Interviewer: The target is the methionine sulfoxide reductase MsrA from Bacteroidota: MNNNFDTAYFAGGCFWCTEAIFKKIKGVINVLPGYTGGKVDNPNYNTVSKGYTDHVEAVKITYDSKVIKYDQLLNIFFSTHDPTTINRQGNDVGSHYKSAIFYVNSNQLQSINIFLEKLKKQKIFNKDIVTQISKFSKFYLAEVEHINYYELNKFQPYCNFVIKPKIDKLIDEFKEYLD

The starting minibinder is: EYSEDDMDDDDMDFLKMMIKAILGIDDDEYEELIGGDDDDKKKRKKKLFKLYKIMRKWLQKRWQ

Predicted starting complex, target first:
Amino acid sequence: MNNNFDTAYFAGGCFWCTEAIFKKIKGVINVLPGYTGGKVDNPNYNTVSKGYTDHVEAVKITYDSKVIKYDQLLNIFFSTHDPTTINRQGNDVGSHYKSAIFYVNSNQLQSINIFLEKLKKQKIFNKDIVTQISKFSKFYLAEVEHINYYELNKFQPYCNFVIKPKIDKLIDEFKEYLD
Amino acid sequence: EYSEDDMDDDDMDFLKMMIKAILGIDDDEYEELIGGDDDDKKKRKKKLFKLYKIMRKWLQKRWQ
Repeated sequence: MNNNFDTAYFAGGCFWCTEAIFKKIKGVINVLPGYTGGKVDNPNYNTVSKGYTDHVEAVKITYDSKVIKYDQLLNIFFSTHDPTTINRQGNDVGSHYKSAIFYVNSNQLQSINIFLEKLKKQKIFNKDIVTQISKFSKFYLAEVEHINYYELNKFQPYCNFVIKPKIDKLIDEFKEYLD
Repeated sequence: EYSEDDMDDDDMDFLKMMIKAILGIDDDEYEELIGGDDDDKKKRKKKLFKLYKIMRKWLQKRWQ
């Protein structure tokens, strides 16, 4: 029996939004919201939200590397949040919303560095990328009410409400240019 | 400042990957968007650079 699934850890602001985005990606097997990056053991939503634990809201992504590569996950990550703001994501203010990547091996670290160099060379972002790059240590699963939050709360699709209309507008602007 | 003349083949490949991921499209759909004459690489590069500018504007609006 061959289990070829790999793991990636991303923090791109509110983990409800990050979870929803990556759950839609072909090749992603599972996405779990949680806390990582700090030294406080057994954090919870309330203690992390106060900003004293050094943990960030993050997702643990299990993916099939035969279907989707780590570089493609990086592309999705950098295309779906703002990596240029310190200790916030849009209107979500706090160090637990910072942009961060937690690599699990040297291949992931190399991929991150090459991807960042390409983003910088091509001036994809107008401001400096401030994404924290750290070695993964430990992931604390979020409370059960946060797991699969978007699917269980479809009336408040923060990620889809913010992201999907913007993608639709991009498609429309491109089509207008071509016509 | 990054310009159309700065865009080499590796840059074009990277932009293609980003655009496909953002729009959720495959290679055939991407070719339809870029379109035009396959023999005119200068025209295709010019179209891709305009897409690059639209993508940057979209990314900026989203996250400000």

How does it sit?

Designer: Its first and third helices do most of the touching. Binder Phe14 and Met18 meet a hydrophobic patch around target Leu119, while binder Asp8 and Asp11 pair with target Lys121. All structures and effects here are computed predictions, not measurements.

Interviewer: Binder Leu15 touches target Gln122, and Leu23 touches target Ile171. With Leu15 to Pro and Leu23 to Phe, would predicted binding get stronger?

Designer: No, it would weaken greatly, leaving no reliable pose. Proline probably disrupts the first helix, though phenylalanine's bulk could also contribute.

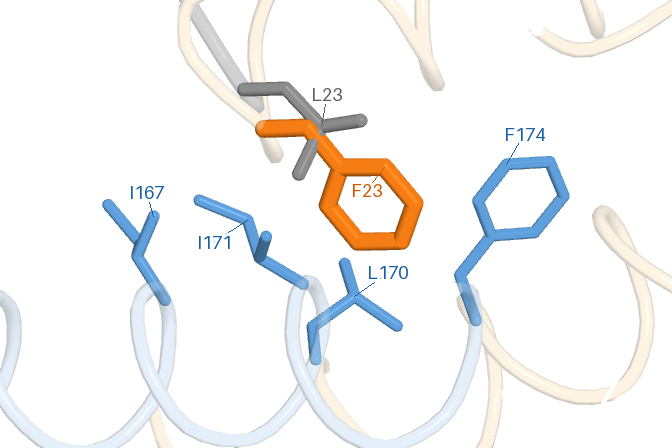
Leu23 to Phe, overlaid on the parent pose near target Ile167, Leu170, Ile171 and Phe174, with the old side chain gray, the new orange and the target blue. Each close-up shows one of several predicted models, with close polar atoms joined by dashes; a bond that most other predictions lack is treated as absent in the text.

Interviewer: Binder Ile22 rests on target Ser79, while Tyr52 contacts target Ile124 and hydrogen-bonds to Gln122's backbone. Do Ile22 to Leu and Tyr52 to His compromise recognition?

Designer: Yes, predicted recognition is badly compromised, with no dependable placement. Histidine may be too short for tyrosine's hydrogen bond, but neither substitution is isolated.

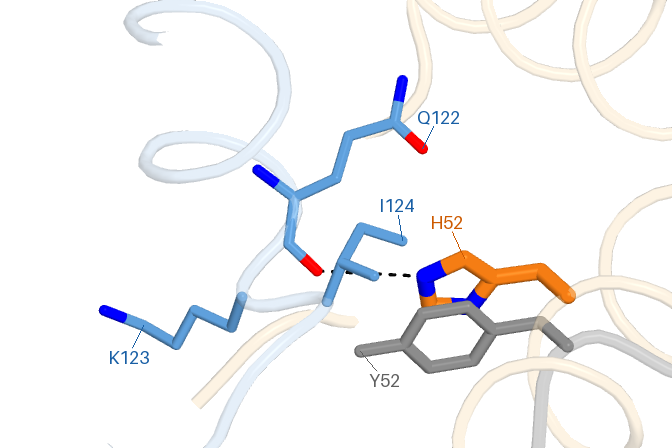
Tyr52 to His beside target Gln122, Lys123 and Ile124.

Interviewer: Do Asp8 to Phe and Asp11 to Asn, at the binder's salt bridges to target Lys121, improve binding?

Designer: No, predicted binding is much worse and the pose uncertain. Neither replacement is negatively charged, which probably leaves that lysine without a partner.

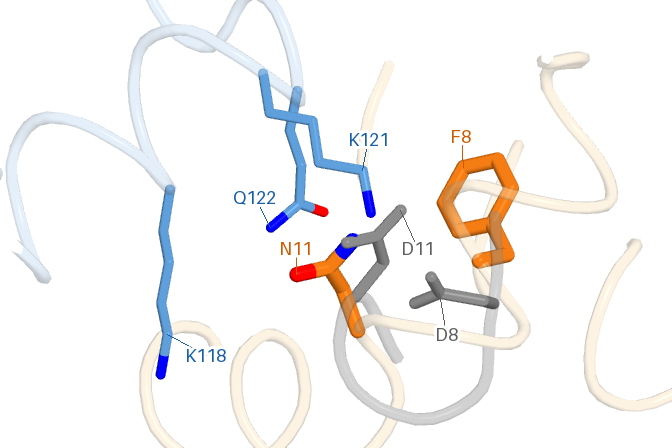
Asp8 to Phe and Asp11 to Asn, overlaid on the parent pose near target Lys118, Lys121 and Gln122.

Interviewer: Binder Met18 touches target Asn75, Leu119 and Ile124. Should I expect a boost from Met18 to Phe with Ile22 to Leu, next to target Ser79?

Designer: Yes, a large boost is predicted, and this becomes the parent sequence. Phe18 keeps target Leu119 and Ile124 and adds Phe78 and Ser79, while Leu22 stays on Ser79. The ring plausibly fills the hydrophobic patch better, though the pair shares the credit.

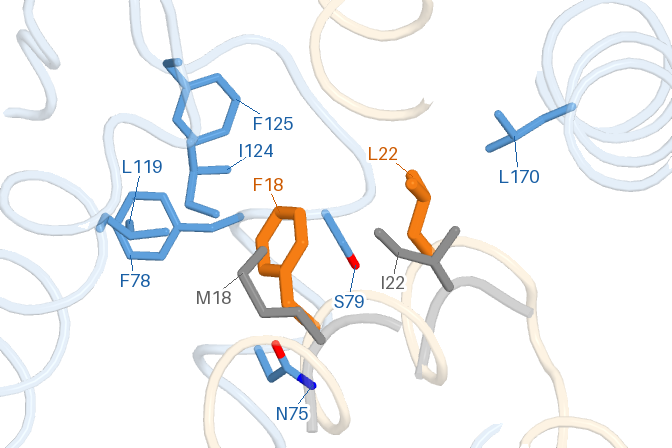
Met18 to Phe and Ile22 to Leu among target Phe78, Ser79, Leu119 and Ile124.

Interviewer: Binder Lys47 lies against target Leu178, and Leu51 against target Phe174. Is the variant with Lys47 to Glu and Leu51 to Val predicted to bind more strongly?

Designer: No, it appears far weaker, without a trustworthy pose. Both side chains shorten and may lose reach, and glutamate adds charge to an already acidic binder.

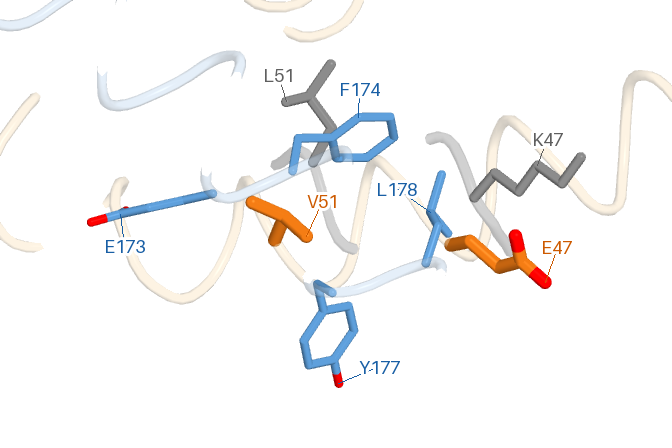
Lys47 to Glu and Leu51 to Val, overlaid on the parent pose near target Phe174 and Leu178.

Interviewer: Binder Leu23 now contacts target Ile167, Leu170 and Ile171. Would Leu23 to Val strengthen binding?

Designer: Yes, the model predicts so, and the parent sequence takes it on. Val23 touches target Ile171 and Phe174 and makes a backbone hydrogen bond with Leu170. A smaller side chain may let the chains settle closer.

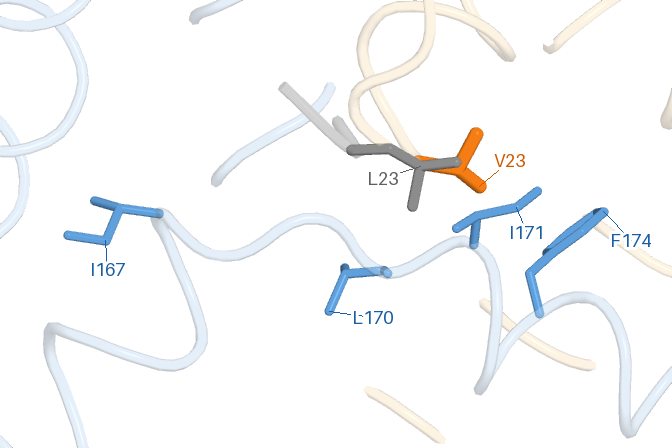
Leu23 to Val against target Ile167, Leu170, Ile171 and Phe174.

Interviewer: Binder Ala21 grazes target Asn75 and Ser79, Leu33 and Trp58 meet the helix carrying target Phe174, and Trp63 covers target Thr80 through Asp82. Do Ala21 to His, Leu33 to Glu, Trp58 to Lys and Trp63 to Leu compromise recognition?

Designer: Yes, severely, in the prediction. The binder shifts: His21 reaches target Tyr177, Leu63 meets Asp82 and Phe125, and Glu33 and Lys58 make no lasting contact. Charges probably suit that hydrophobic helix face poorly, but no single cause is established.

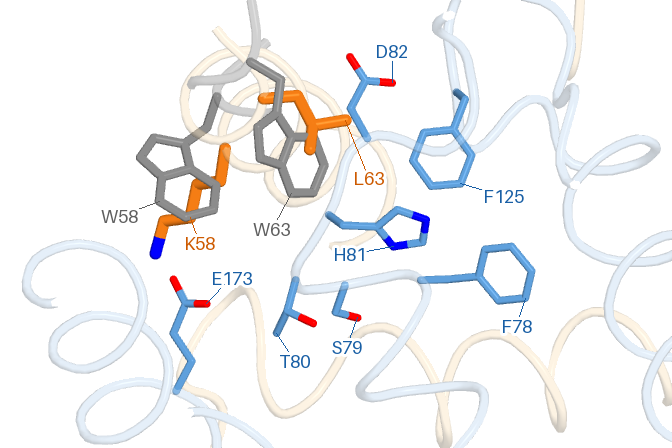
Trp58 to Lys and Trp63 to Leu, with target Thr80, His81, Asp82, Phe125 and Glu173.

Interviewer: Binder Arg56 hydrogen-bonds to target Asn126 and the backbone of Lys123. Does Arg56 to Val improve binding?

Designer: No, it makes predicted binding much worse. Val56 only brushes target Lys123 and Ile124. The likely cost is arginine's reach and hydrogen bonding.

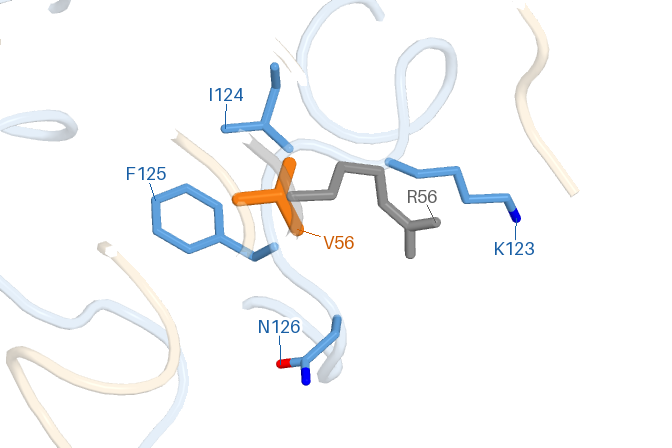
Arg56 to Val beside target Lys123 through Asn126.

Interviewer: Binder Met17 hydrogen-bonds through its backbone to target Asn75, Leu51 touches target Phe174, Trp58 spans target Leu170 to Tyr177, and Trp63 still covers its loop. Should I expect a boost from Met17 to His, Leu51 to Met, Trp58 to Tyr and Trp63 to Asn?

Designer: Yes, a boost is predicted, and all four enter the parent sequence. Met51 reaches target Leu178 as well as Phe174, which may help. His17 hardly meets Asn75, Tyr58 keeps just Leu170 and Asn63 just Asp82, so contacts explain the gain only partly.

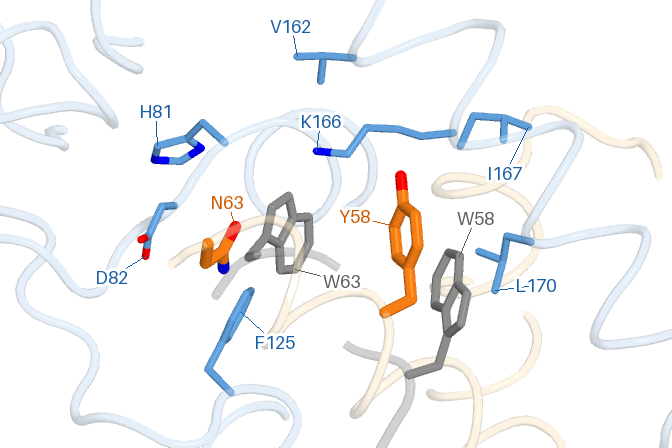
Trp58 to Tyr and Trp63 to Asn near target His81, Asp82, Lys166 and Leu170.

Interviewer: Binder Tyr52 now hydrogen-bonds to the backbone of target Gln122 and Lys123. Is the Tyr52 to Phe variant predicted to bind more strongly?

Designer: No, it appears to bind more weakly. The ring still lies on target Gln122 and Ile124, but the hydrogen bonds vanish, suggesting that the hydroxyl matters.

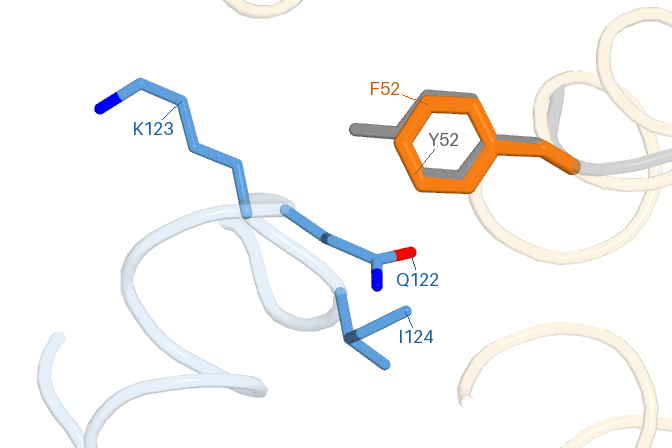
Tyr52 to Phe beside target Gln122, Lys123 and Ile124.

Interviewer: Binder Glu1 skims target Lys123, Leu22 touches target Ser79 and Leu170, Leu59 target Phe125, and Asn63 target Asp82. With Glu1 to Gln, Leu22 to Ile, Leu59 to Lys and Asn63 to Asp, would binding get stronger?

Designer: No, it is predicted to weaken sharply, with no settled pose. Lysine beside a phenylalanine and aspartate facing another aspartate are plausible causes, neither isolated.

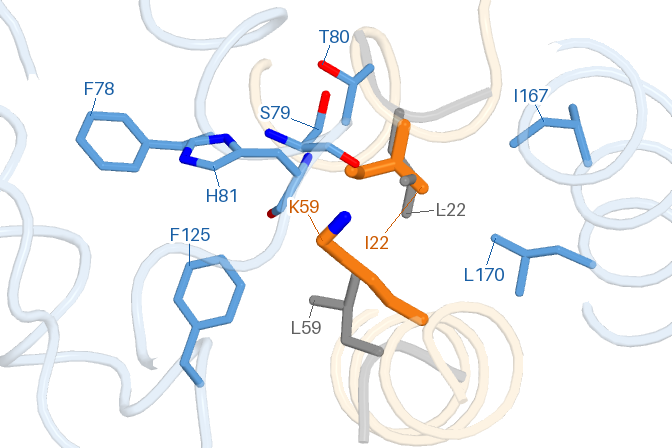
Leu22 to Ile and Leu59 to Lys, overlaid on the parent pose near target Ser79, Phe125 and Leu170.

Interviewer: Binder Phe14 nestles against target Phe115, Lys118 and Leu119, while Met7 has no stable contact. Does Phe14 to Met with Met7 to Gln, plus Glu1 to Gln by target Lys123 and Leu59 to Val by target Phe125, compromise recognition?

Designer: Yes, predicted recognition suffers greatly and the placement is unreliable. Losing the ring and shortening Leu59 may both loosen hydrophobic packing.

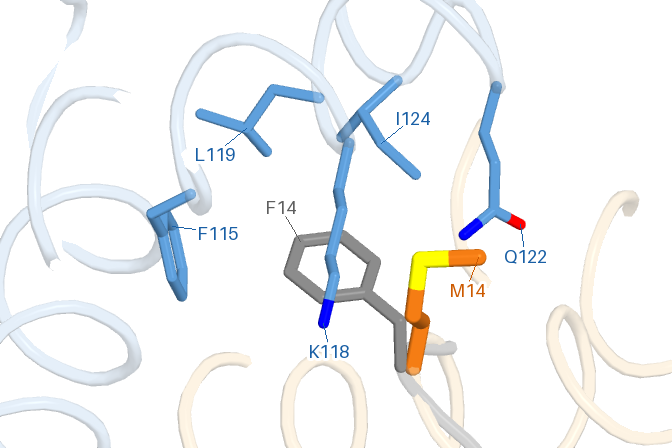
Phe14 to Met, overlaid on the parent pose near target Phe115, Lys118 and Leu119.

Interviewer: Binder Tyr30, in the second helix, makes no persistent target contact. Does Tyr30 to Phe improve binding?

Designer: No, it's roughly neutral in the prediction, and the parent sequence stands. Phe30 also stays clear, so this hydroxyl probably has no interface role.

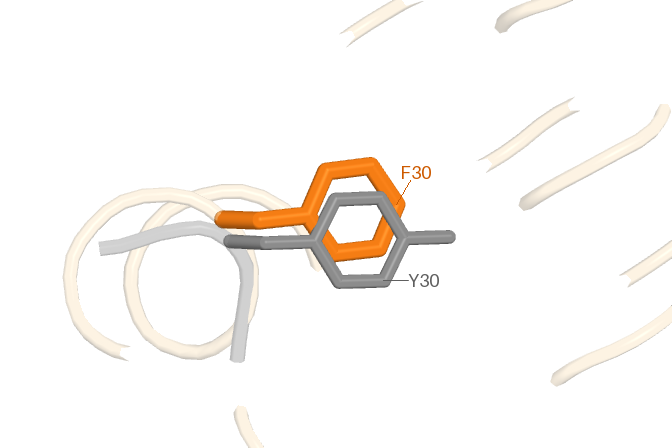
Tyr30 to Phe, with no target residue close enough to draw.

Interviewer: Binder Glu29 and Asp38 also lack regular target contacts. Should I expect a boost from Glu29 to Gln and Asp38 to Ala?

Designer: No, expect no change, and neither is kept. Both replacements remain off the interface, where these charges seem dispensable.

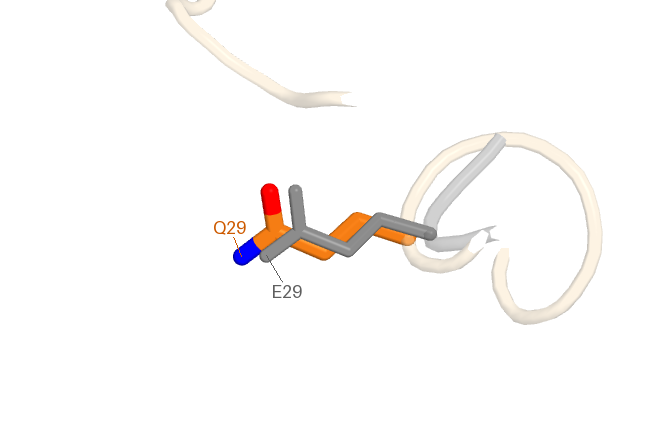
Glu29 to Gln, with no target residue nearby.

Interviewer: Is the variant with only Asp38 to Ala, in that same loop away from the target, predicted to bind more strongly?

Designer: No, it appears comparable. Ala38 gains no contact, which probably explains it.

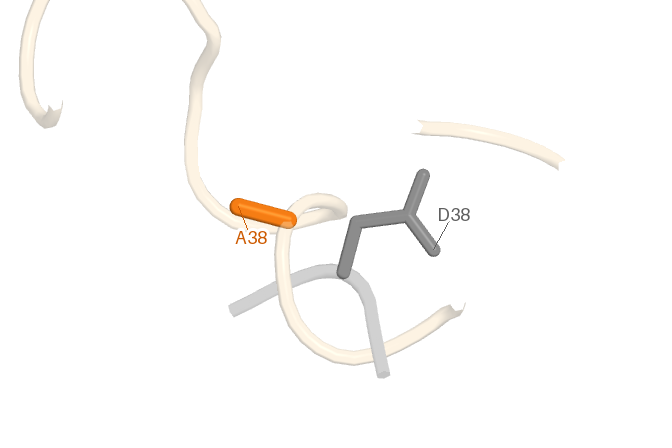
Asp38 to Ala, with no target residue nearby.

Interviewer: Which design comes out best?

Designer: The parent sequence with His17, Phe18, Leu22, Val23, Met51, Tyr58 and Asn63. It has a confident modelled interface and is predicted to bind far better than the start: EYSEDDMDDDDMDFLKHFIKALVGIDDDEYEELIGGDDDDKKKRKKKLFKMYKIMRKYLQKRNQ

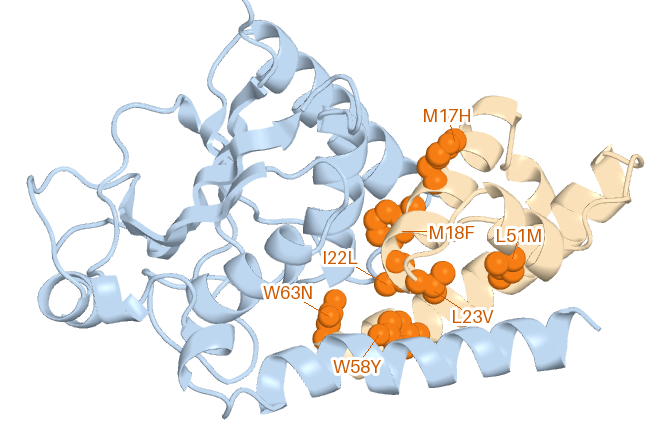
The whole final complex, target pale blue and binder pale orange, with side chains that differ from the start as orange spheres.

Interviewer: What does this target want from a binder?

Designer: The predictions favor aromatic rings at binder positions 14 and 18 against the patch around target Leu119, with leucines at 22 and 59. The target helix face from Leu170 to Leu178 suits a compact valine at 23 and longer hydrophobic side chains at 33 and 51. Binder Tyr52 and Arg56 should keep their hydrogen bonds to the target backbone around Lys123, and positions 8 and 11 should stay acidic for target Lys121.

Single substitutions support Val23, Tyr52 and Arg56, while the rest is inferred from combinations. The predictions discourage proline in the first helix, new charges against hydrophobic surfaces, and shortening the side chains that hydrogen-bond to the target.